Editing a nanobody against Micromonospora FAD:protein FMN transferase

Target, FAD:protein FMN transferase from Micromonospora (possibly a single domain): MATTTEPGRRAWVEQVMGLPVSVHLRGPGVRDAAVAARVGAFFAELRAADDTFSTYRPDSVLGRLDGRSPDPATAEPAVREVVELCERARLRTDGRFDARRLPLPRGGVGFDPSGLVKGWAVARAARWLTDLPDHDVCLNAGGDVLLRAAPDRPAWRVGVEDPQRPGHLLDVLERASGAVATSGT

Starting nanobody, numbered sequentially rather than by an antibody scheme: QVQLAESGGGLVQAGGSLRLSCAASGRWANGDDGGWFRQAPGKERDFVAGIKRQKQYRYYADSVKGRFTITRDNYKNTLYLQMDSLKPEDTAVYYCKGFDMQYQREFRLPVWGQGTLVTVSS

The two are predicted to dock like this:
Amino acid sequence: MATTTEPGRRAWVEQVMGLPVSVHLRGPGVRDAAVAARVGAFFAELRAADDTFSTYRPDSVLGRLDGRSPDPATAEPAVREVVELCERARLRTDGRFDARRLPLPRGGVGFDPSGLVKGWAVARAARWLTDLPDHDVCLNAGGDVLLRAAPDRPAWRVGVEDPQRPGHLLDVLERASGAVATSGT
Amino acid sequence: QVQLAESGGGLVQAGGSLRLSCAASGRWANGDDGGWFRQAPGKERDFVAGIKRQKQYRYYADSVKGRFTITRDNYKNTLYLQMDSLKPEDTAVYYCKGFDMQYQREFRLPVWGQGTLVTVSS
């Protein structure tokens, strides 16, 4: 029987952007400070996205606009990117997605990209984890799951939570890589 | 495709209470925001209350804070708005908002109910 070195595993879970977000890593030295620092950077980037795009907070970048549209000439790059992505989504959906004039939580009508920002922020932050060449990643952001495992390593076993009974599983999926949405339906 | 149906509206005297319900046909996306909005005649649709997947994250318009409570029952797939100490200025059509996962990880489409009328008489 060949002895396989099963890679170490570690998990982190935080509440960010109003979601439970978990990171599971497999690989060498998962308990090292350098790996923990990358996971910290991943979560910090999610918090920075909330600092930019929260429509609930008066002190976010969008909150400070107080309903005004971002100015393309002065908007920071992340805001310009999200505005462009929202416009593309509007065109692709024939106006069913339209972030431009939505009722804002703090009053009035204005730019609200909330339907896009969470997925965008998670995908962007995931580079902190997926740029680890020797680690497999299972990232779960409120049911949006991103997986990566080397072809010669075990697939991830991902539980699909029952939206009717939190904490109970409907199914267990095995995936080596990919994206899975497990939102309630 | 998620469809939302509000109920619980009606005529009530100032100081009274109503409880609105929003039932989804299907299930809303796990981890998505739910919310209540209202539209008075001649006005744009205004935010009333929001709730994230983590139920401790609840948000209220200043005009309703302390009087309205948003709750969520994931088992019944239903969003609620308890409205206490109602005032004539709360008169409006109330809409719930959720999201459809039609475009999965790229973005989520907002979905609105058809609305339920709340009339508060003095």
């Amino acid at each position: 029987m060949a002895t396989t070195t099963e890679p170490g595993r570690r998990a982190w879970v935080e509440q960010v952007m109003g979601l439970p977000v978990s990171v599971h890593l497999r690989g060498p030295g998962v308990r090292d400070a350098a790996v923990a620092a990358r996971v910290g950077a991943f979560f910090a980037e999610l918090r920075a996205a909330d600092d930019t795009f929260s429509t609930y907070r008066p002190d976010s970048v969008l909150g400070r606009l107080d309903g005004r549209s971002p100015d393309p000439a002065t908007a920071e790059p992340a805001v310009r990117e999200v505005v462009e992505l929202c416009e593309r989504a509007r065109l692709r959906t024939d106006g069913r997605f339209d972030a431009r004039r939505l009722p804002l939580p703090r009053g009035g009508v204005g730019f609200d990209p909330s339907g896009l920002v969470k997925g965008w922020a998670v995908a962007r932050a995931a580079r902190w984890l997926t740029d680890l060449p020797d680690h497999d990643v299972c990232l779960n952001a409120g049911g949006d799951v991103l997986l990566r495992a080397a072809p010669d390593r075990p697939a991830w076993r991902v539980g699909v939570e029952d939206p009717q009974r939190p904490g109970h599983l409907l199914d267990v999926l095995e995936r080596a890589s990919g994206a899975v949405a497990t939102s309630g339906t | 495709q998620v469809q939302l149906a509000e109920s619980g509206g009606g005529l009530v005297q100032a100081g009274g209470s109503l409880r609105l319900s929003c039932a989804a046909s299907g299930r809303w996306a796990n981890g998505d925001d739910g919310g209540w909005f209202r539209q008075a005649p001649g006005k744009e649709r205004d935010f009333v209350a929001g709730i994230k997947r983590q139920k401790q994250y609840r948000y209220y318009a200043d005009s309703v804070k302390g009087r309205f409570t948003i709750t969520r029952d994931n088992y019944k797939n239903t969003l609620y708005l308890q409205m206490d100490s109602l005032k004539p200025e709360d008169t409006a059509v109330y809409y719930c908002k959720g999201f459809d996962m039609q475009y999965q990880r790229e973005f989520r489409l907002p979905v609105w109910g058809q609305g339920t009328l709340v009339t508060v008489s003095s």

All structures and binding outcomes here were computed, and none was measured.

1. The first mutant had valine in place of both Gly50 (CDR2) and Arg105 (CDR3). Gly50 had grazed target Tyr56, and Arg105 had rested against target Ala179. With these edits, predicted affinity fell far below that of the starting design. No reliable bound structure emerged, so there were no new contacts to inspect. A branched side chain may have been too bulky where glycine sat, or too short to stand in for arginine. The starting design remained the current lead.

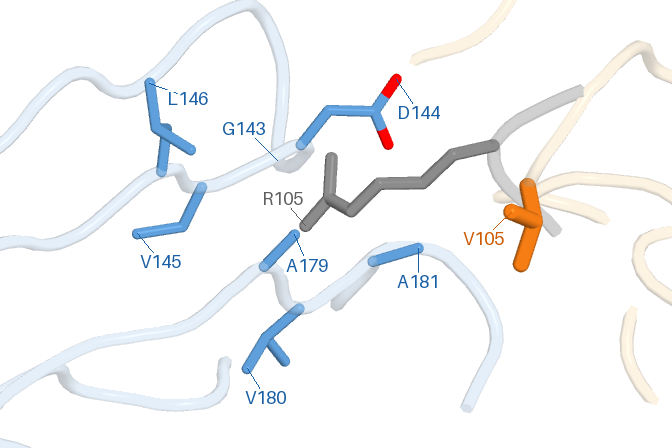
Valine in place of binder Arg105 near target Asp144 and Ala179, with the old side chain gray, the new one orange and target residues blue. These views use one predicted model apiece and draw its polar contacts as dashes; only those that persist from model to model count as bonds in the text.

2. This mutant put tyrosine in place of Arg27 and valine in place of Asp33, both in CDR1. Arg27 had lain against target Gly184 and Thr185, while Asp33 had formed a salt bridge with target Lys118. It was expected to bind much more weakly than the current lead. Tyr27 kept the old contacts and added target Pro163, but Val33 had no consistent partner. Binder Asn30 also reached target Gly143, and binder Lys52 hydrogen-bonded to the backbone of target Met17. Losing the salt bridge plausibly outweighed these gains, although neither edit was tested alone.

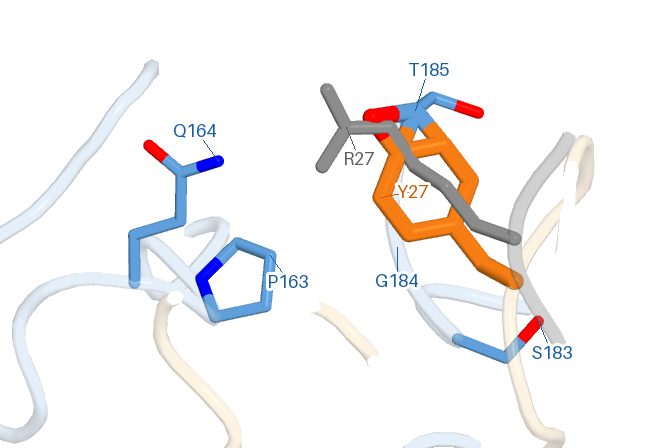
Tyrosine in place of binder Arg27, with target Pro163, Gly184 and Thr185.

3. Next came valine in place of Tyr59 (CDR2) and tryptophan in place of Tyr103 (CDR3). Tyr59 had leaned on target Tyr56, and Tyr103 had touched target Thr93 and hydrogen-bonded to target Arg96. The pair greatly weakened predicted binding relative to the current lead. The nanobody could not be placed with confidence. Valine may have lacked the reach of an aromatic ring, while tryptophan is larger than tyrosine and has no hydroxyl, so either edit could have been responsible.

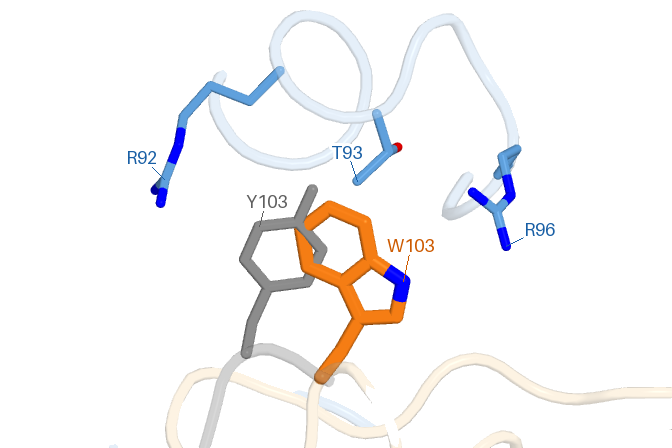
Tryptophan in place of binder Tyr103, with target Arg92, Thr93 and Arg96.

4. In CDR2, glutamate went in place of Arg53 and aspartate in place of Tyr57. Arg53 had made a salt bridge with target Glu161, and Tyr57 had covered target Gly18. When these edits were applied, modelled binding became far weaker than for the current lead. The bound arrangement was too uncertain to interpret. Charge reversal beside Glu161 could have turned attraction into repulsion, and a small acid was probably a poor substitute for a ring lying over glycine.

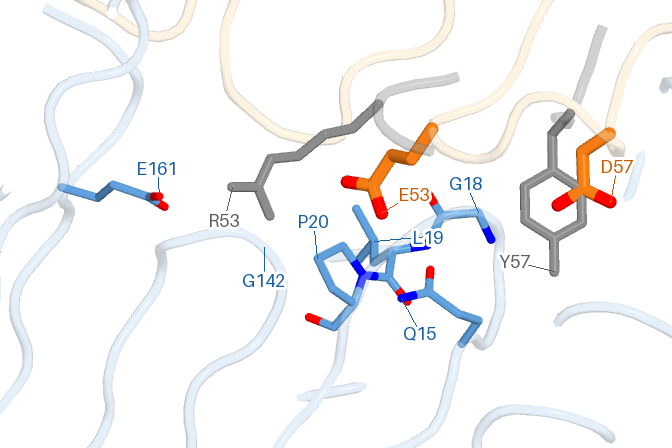
Glutamate and aspartate in place of binder Arg53 and Tyr57, with target Gly18, Gly142 and Glu161.

5. Another CDR2 mutant carried serine in place of Gly50 and aspartate in place of Lys52. Gly50 had brushed target Tyr56, while Lys52 had contacted target Gly18 and Tyr56 and sat near the like charge of target Lys118. The predicted effect was strongly unfavorable compared with the current lead. No trustworthy complex resulted. An acid near Lys118 might have looked attractive on charge alone, but lysine's long hydrocarbon stem may have mattered more for packing. Alternatively, position 50 may have had no room for a side chain, which would also fit mutant 1.

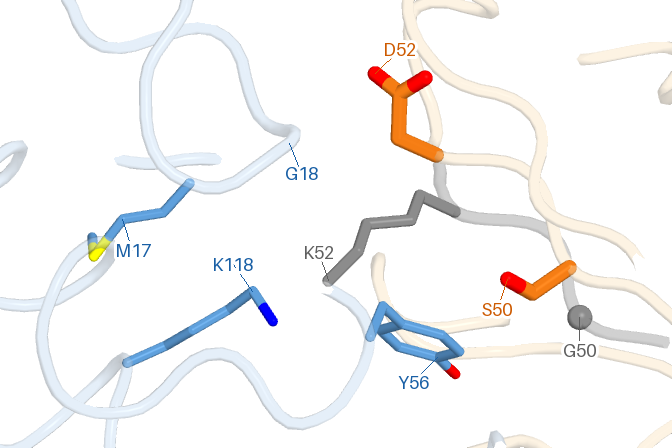
Aspartate and serine in place of binder Lys52 and Gly50, with target Gly18, Tyr56 and Lys118.

6. CDR3 received alanine in place of Gln102 and phenylalanine in place of Tyr103. Both old residues had hydrogen-bonded to target Arg96, and Tyr103 had also met target Thr93. This mutant was expected to bind far less tightly than the current lead. Phe103 still sat against Thr93, but Ala102 made no lasting contact, and neither bonded to Arg96. Binder Tyr75, Arg105 and Phe107 also lost their respective contacts with target Gln164, Ala179 and Arg92. Stripping the polar groups facing Arg96 may have loosened the loop, with effects spreading beyond the edited sites.

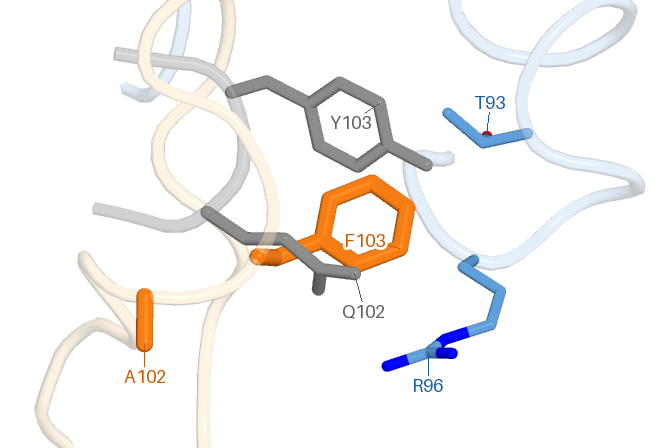
Phenylalanine and alanine in place of binder Tyr103 and Gln102 near target Thr93 and Arg96, with the old binder superimposed on the new pose.

7. Here arginine stood in place of Tyr57 (CDR2) and glycine in place of Phe107 (CDR3). Tyr57 had touched target Gly18, and Phe107 had nestled among target Ala89, Arg92, Thr93, Phe97 and Leu116. These edits sharply weakened computed binding against the current lead. No dependable binding mode was found. Glycine would have left that largely hydrophobic, mostly helical patch uncovered, which seemed the likeliest cause, though the new charge at position 57 could have contributed.

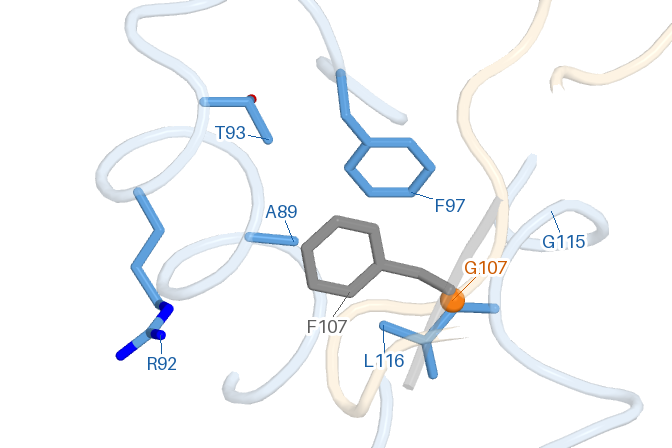
Glycine in place of binder Phe107, with target Ala89, Thr93, Phe97 and Leu116.

8. This mutant had arginine in place of Tyr59 (CDR2) and lysine in place of Arg105 (CDR3), whose partners had been target Tyr56 and Ala179, respectively. When both edits were made, the predicted hold on the target dropped far below the current lead's. The model did not settle on a credible complex. Lysine preserved the charge at 105, so suspicion fell on the lost ring at 59, as in mutant 3. Still, lysine lacks arginine's broad, flat tip and could not be assumed harmless.

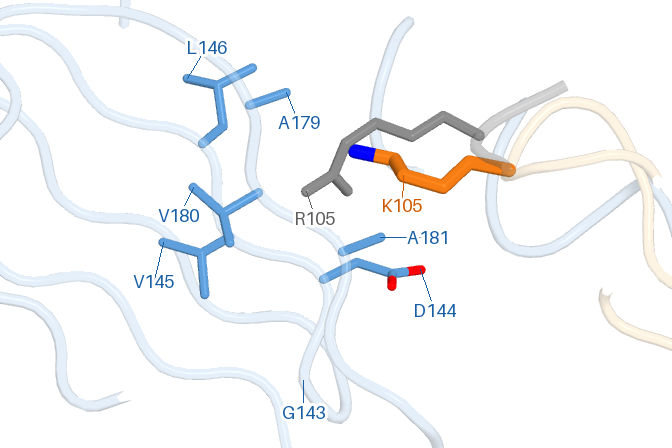
Lysine in place of binder Arg105, with target Asp144, Ala179 and Ala181.

9. A single CDR1 edit put tyrosine in place of Asn30, which had only skimmed target Gly142, Glu161, Thr182, Ser183 and Gly184. The predicted effect was favorable, and this mutant became the current lead. Tyr30 itself had no persistent target contact. Instead, binder Arg27 gained a salt bridge with target Asp162 and contact with target Leu170, and binder Trp28 met target Pro163. Binder Tyr103 lost its hydrogen bond to target Arg96, while binder Tyr75 and Phe107 left target Gln164 and Arg92. The benefit may have come indirectly from a shift of CDR1, but the contacts gave no clear explanation.

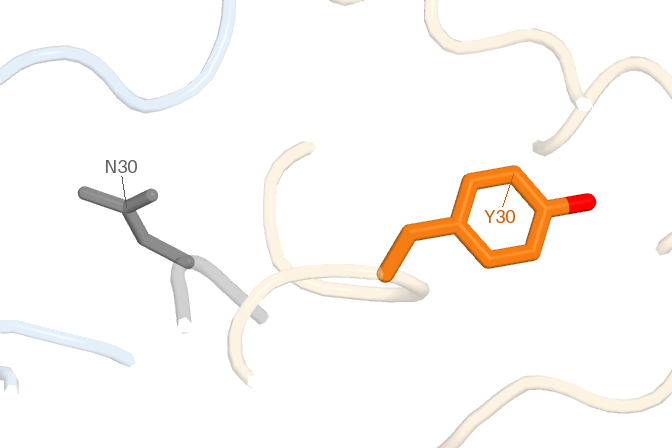
Tyrosine in place of binder Asn30, with the old binder superimposed on the new pose and no target residue near enough to draw.

10. On the Tyr30 background, lysine went in place of Arg53 (CDR2) and leucine in place of Asp100 (CDR3). In the current lead, Arg53 had touched target Gly142 and hydrogen-bonded to its backbone, close to the positive charge of target Lys118. Asp100 had lacked a regular partner. With these edits, predicted affinity fell steeply. Neither new residue engaged the target steadily, and binder Arg27 lost target Asp162, Pro163 and Leu170. Lysine apparently kept the charge without the backbone bond, and leucine may have disturbed the shape of CDR3.

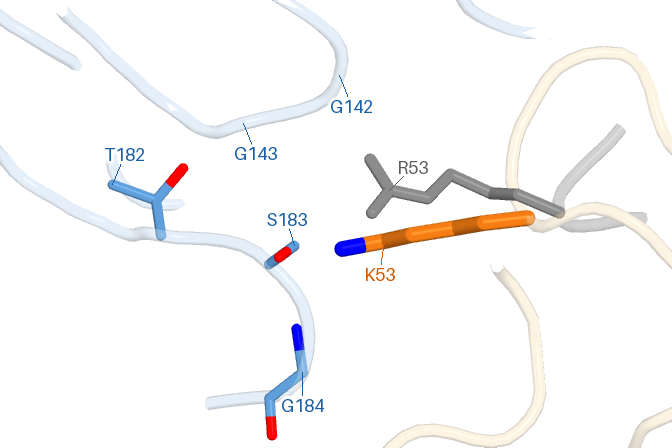
Lysine in place of binder Arg53, with target Gly142, Gly143 and Ser183.

11. The next edit was serine in place of Glu106, a CDR3 residue that had formed a salt bridge with target Arg92. The mutant was expected to bind much more weakly than the current lead. Ser106 made only glancing contact with target Arg92, Leu116 and Gly119. Binder Arg27 lost its salt bridge to target Asp162, and the contacts of binder Asn74 and Tyr75 with target Gln164 were lost or rearranged. Because this edit stood alone, it gave good grounds to infer that Arg92 favored an acidic partner, a role that short, neutral serine could not fill.

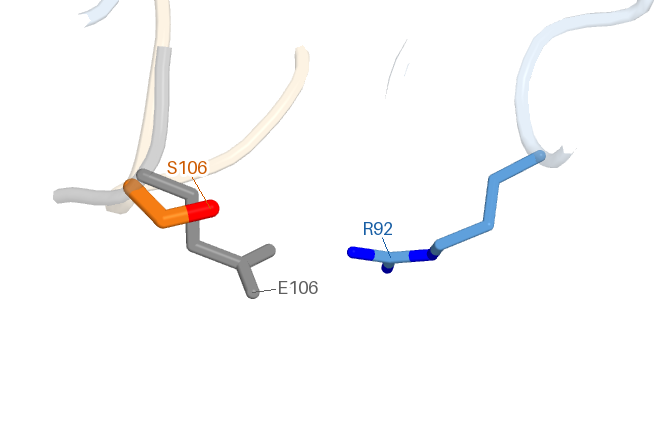
Serine in place of binder Glu106, with target Arg92.

12. This mutant combined glutamine in place of Tyr57 (CDR2) with serine in place of Gln104 (CDR3). In the current lead, Tyr57 had lightly touched target Gln15, and Gln104 had sat against target Ala181. The combination severely weakened predicted binding. Its position on the target was too uncertain to assign contacts. Serine may have fallen short of Ala181, or the ring at 57 may have mattered more than its light contact suggested. Aspartate and arginine at 57 had also fared badly, though always alongside another edit.

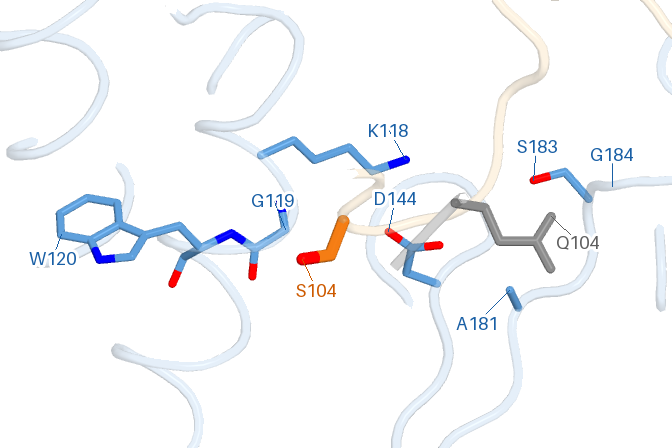
Serine in place of binder Gln104 near target Lys118, Asp144 and Ala181, with the mutant superimposed on the earlier design's pose.

13. Adjacent CDR2 edits placed glutamine in place of Arg53 and leucine in place of Gln54. Arg53 had bonded to the backbone of target Gly142 near target Lys118, and Gln54 had just reached target Gln15 and Pro20. When these edits were applied, modelled binding strengthened, and both joined Tyr30 in the current lead. Gln53 kept the Gly142 bond and touched target Leu19 and Pro20. Leu54 settled against target Gln15, Gly18, Leu19 and Pro20, with a backbone-to-backbone hydrogen bond to Gly18. Binder Lys52 also met Gly18, and binder Gln56 and Tyr57 bonded to Gln15, although CDR1 gave up contacts with target Asp162, Leu170 and Thr182. Glutamine probably preserved hydrogen bonding without charge repulsion while leucine improved packing, but their contributions were not separated.

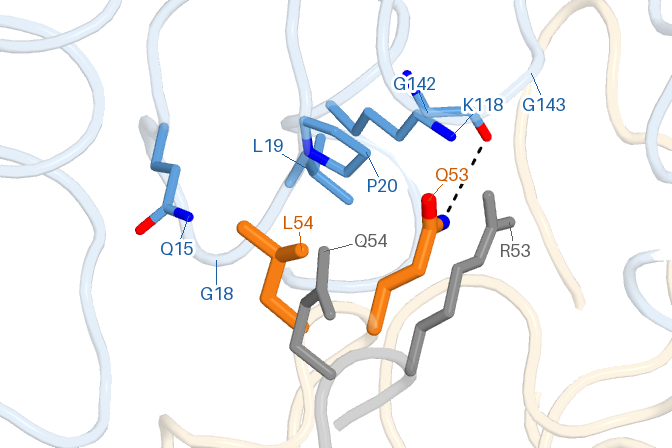
Glutamine and leucine in place of binder Arg53 and Gln54, with target Gln15, Gly18, Leu19, Pro20 and Gly142.

14. Methionine then went in place of Gly31 (CDR1) and histidine in place of Met101 (CDR3). Gly31 had made no stable target contact, and Met101 had grazed target Ser183 and Gly184. The computed effect was favorable, so both edits were carried into the current lead. Neither new side chain held on to the target. Binder Arg108, however, gained a hydrogen bond to the backbone of target Ser114 and contact with target Gly115, moving away from target Lys118 and giving up a salt bridge with target Asp144. The loops may have settled differently, but direct contacts did not explain the gain.

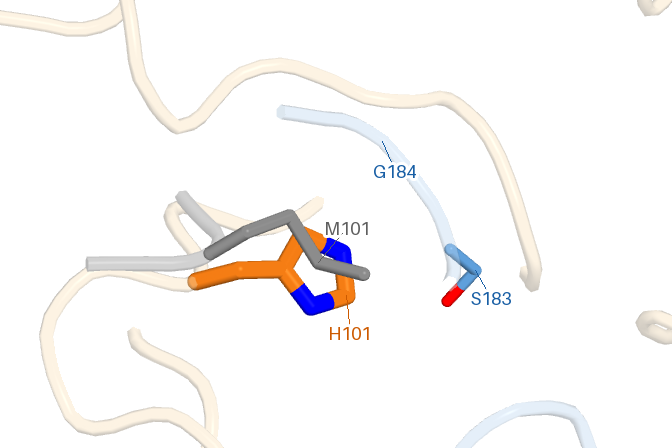
Histidine in place of binder Met101, with target Ser183 and Gly184.

15. This CDR3 mutant had leucine in place of Gln102 and glycine in place of Phe107. Gln102 had brushed target Arg96, and Phe107 had lain among target Ala89, Thr93, Phe97 and Leu116. With these edits, predicted affinity fell far below the current lead's. No reliable complex was obtained. Together with mutant 7, this pointed to the phenylalanine ring as a likely anchor, although its removal was never tested alone.

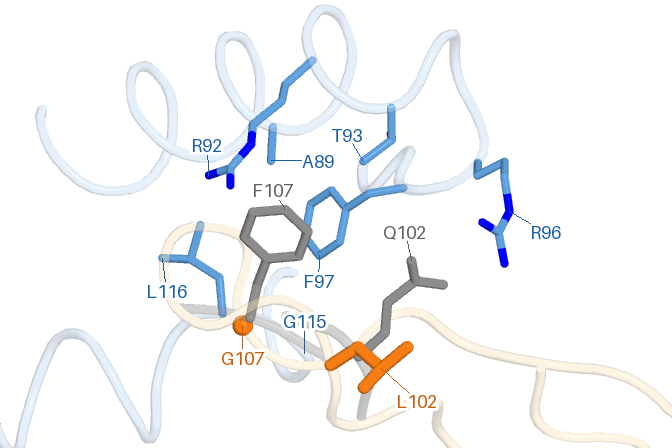
Glycine and leucine in place of binder Phe107 and Gln102 near target Thr93, Arg96, Phe97 and Leu116, with the mutant superimposed on the earlier design's pose.

The best design overall was mutant 14: QVQLAESGGGLVQAGGSLRLSCAASGRWAYMDDGGWFRQAPGKERDFVAGIKQLKQYRYYADSVKGRFTITRDNYKNTLYLQMDSLKPEDTAVYYCKGFDHQYQREFRLPVWGQGTLVTVSS

It carried Tyr30, Met31, Gln53, Leu54 and His101. Its predicted binding was far better than that of the starting nanobody, and its interface was modelled with confidence.

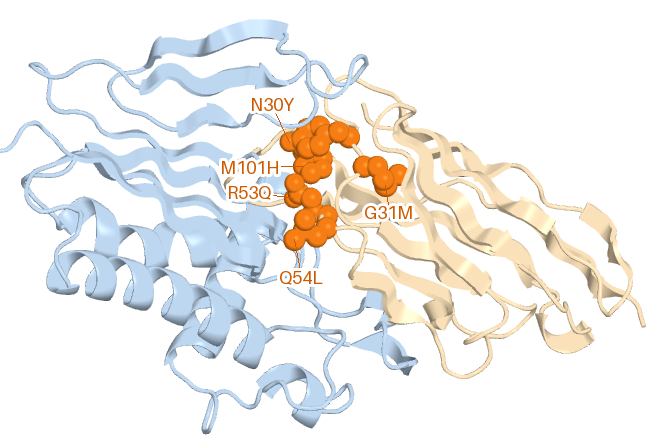
The whole final complex, with the target pale blue, the binder pale orange and the side chains that differ from the start as orange spheres.

For this target, the predictions favored a CDR3 that combined hydrophobic packing with complementary charge. In the final model, binder Phe107 covered target Ala89, Thr93, Phe97 and Leu116, flanked by binder Tyr103 and Leu109. The binder's acidic Glu106 and Asp100 paired with target Arg92 and Arg96, with the clearest evidence for Glu106. Binder Arg105 reached target Asp144 and Ala179, and binder Arg108 bonded to the target backbone at Ser114 and Gly115.

In CDR2, the predictions favored a neutral hydrogen-bonding residue at 53 facing target Gly142, together with a hydrophobic one at 54 against target Gly18 to Pro20. Binder Gly50, Lys52, Tyr57 and Tyr59 were best retained, as was Asp33 in CDR1, though that evidence came from paired edits. Tyrosine was preferred to asparagine at binder position 30, where it finally touched target Ser183. The framework was never edited, but binder Phe37, Arg45 and Trp112 met target Pro103, and binder Phe47 met target Tyr56 and Pro105.

The predictions disfavored mutants that removed the ring at binder position 107 or the acid at 106, introduced acids into CDR2, or replaced the tyrosines at 57, 59 or 103. Even pairs containing a conservative swap, such as lysine for arginine or phenylalanine for tyrosine, were predicted to bind much more weakly.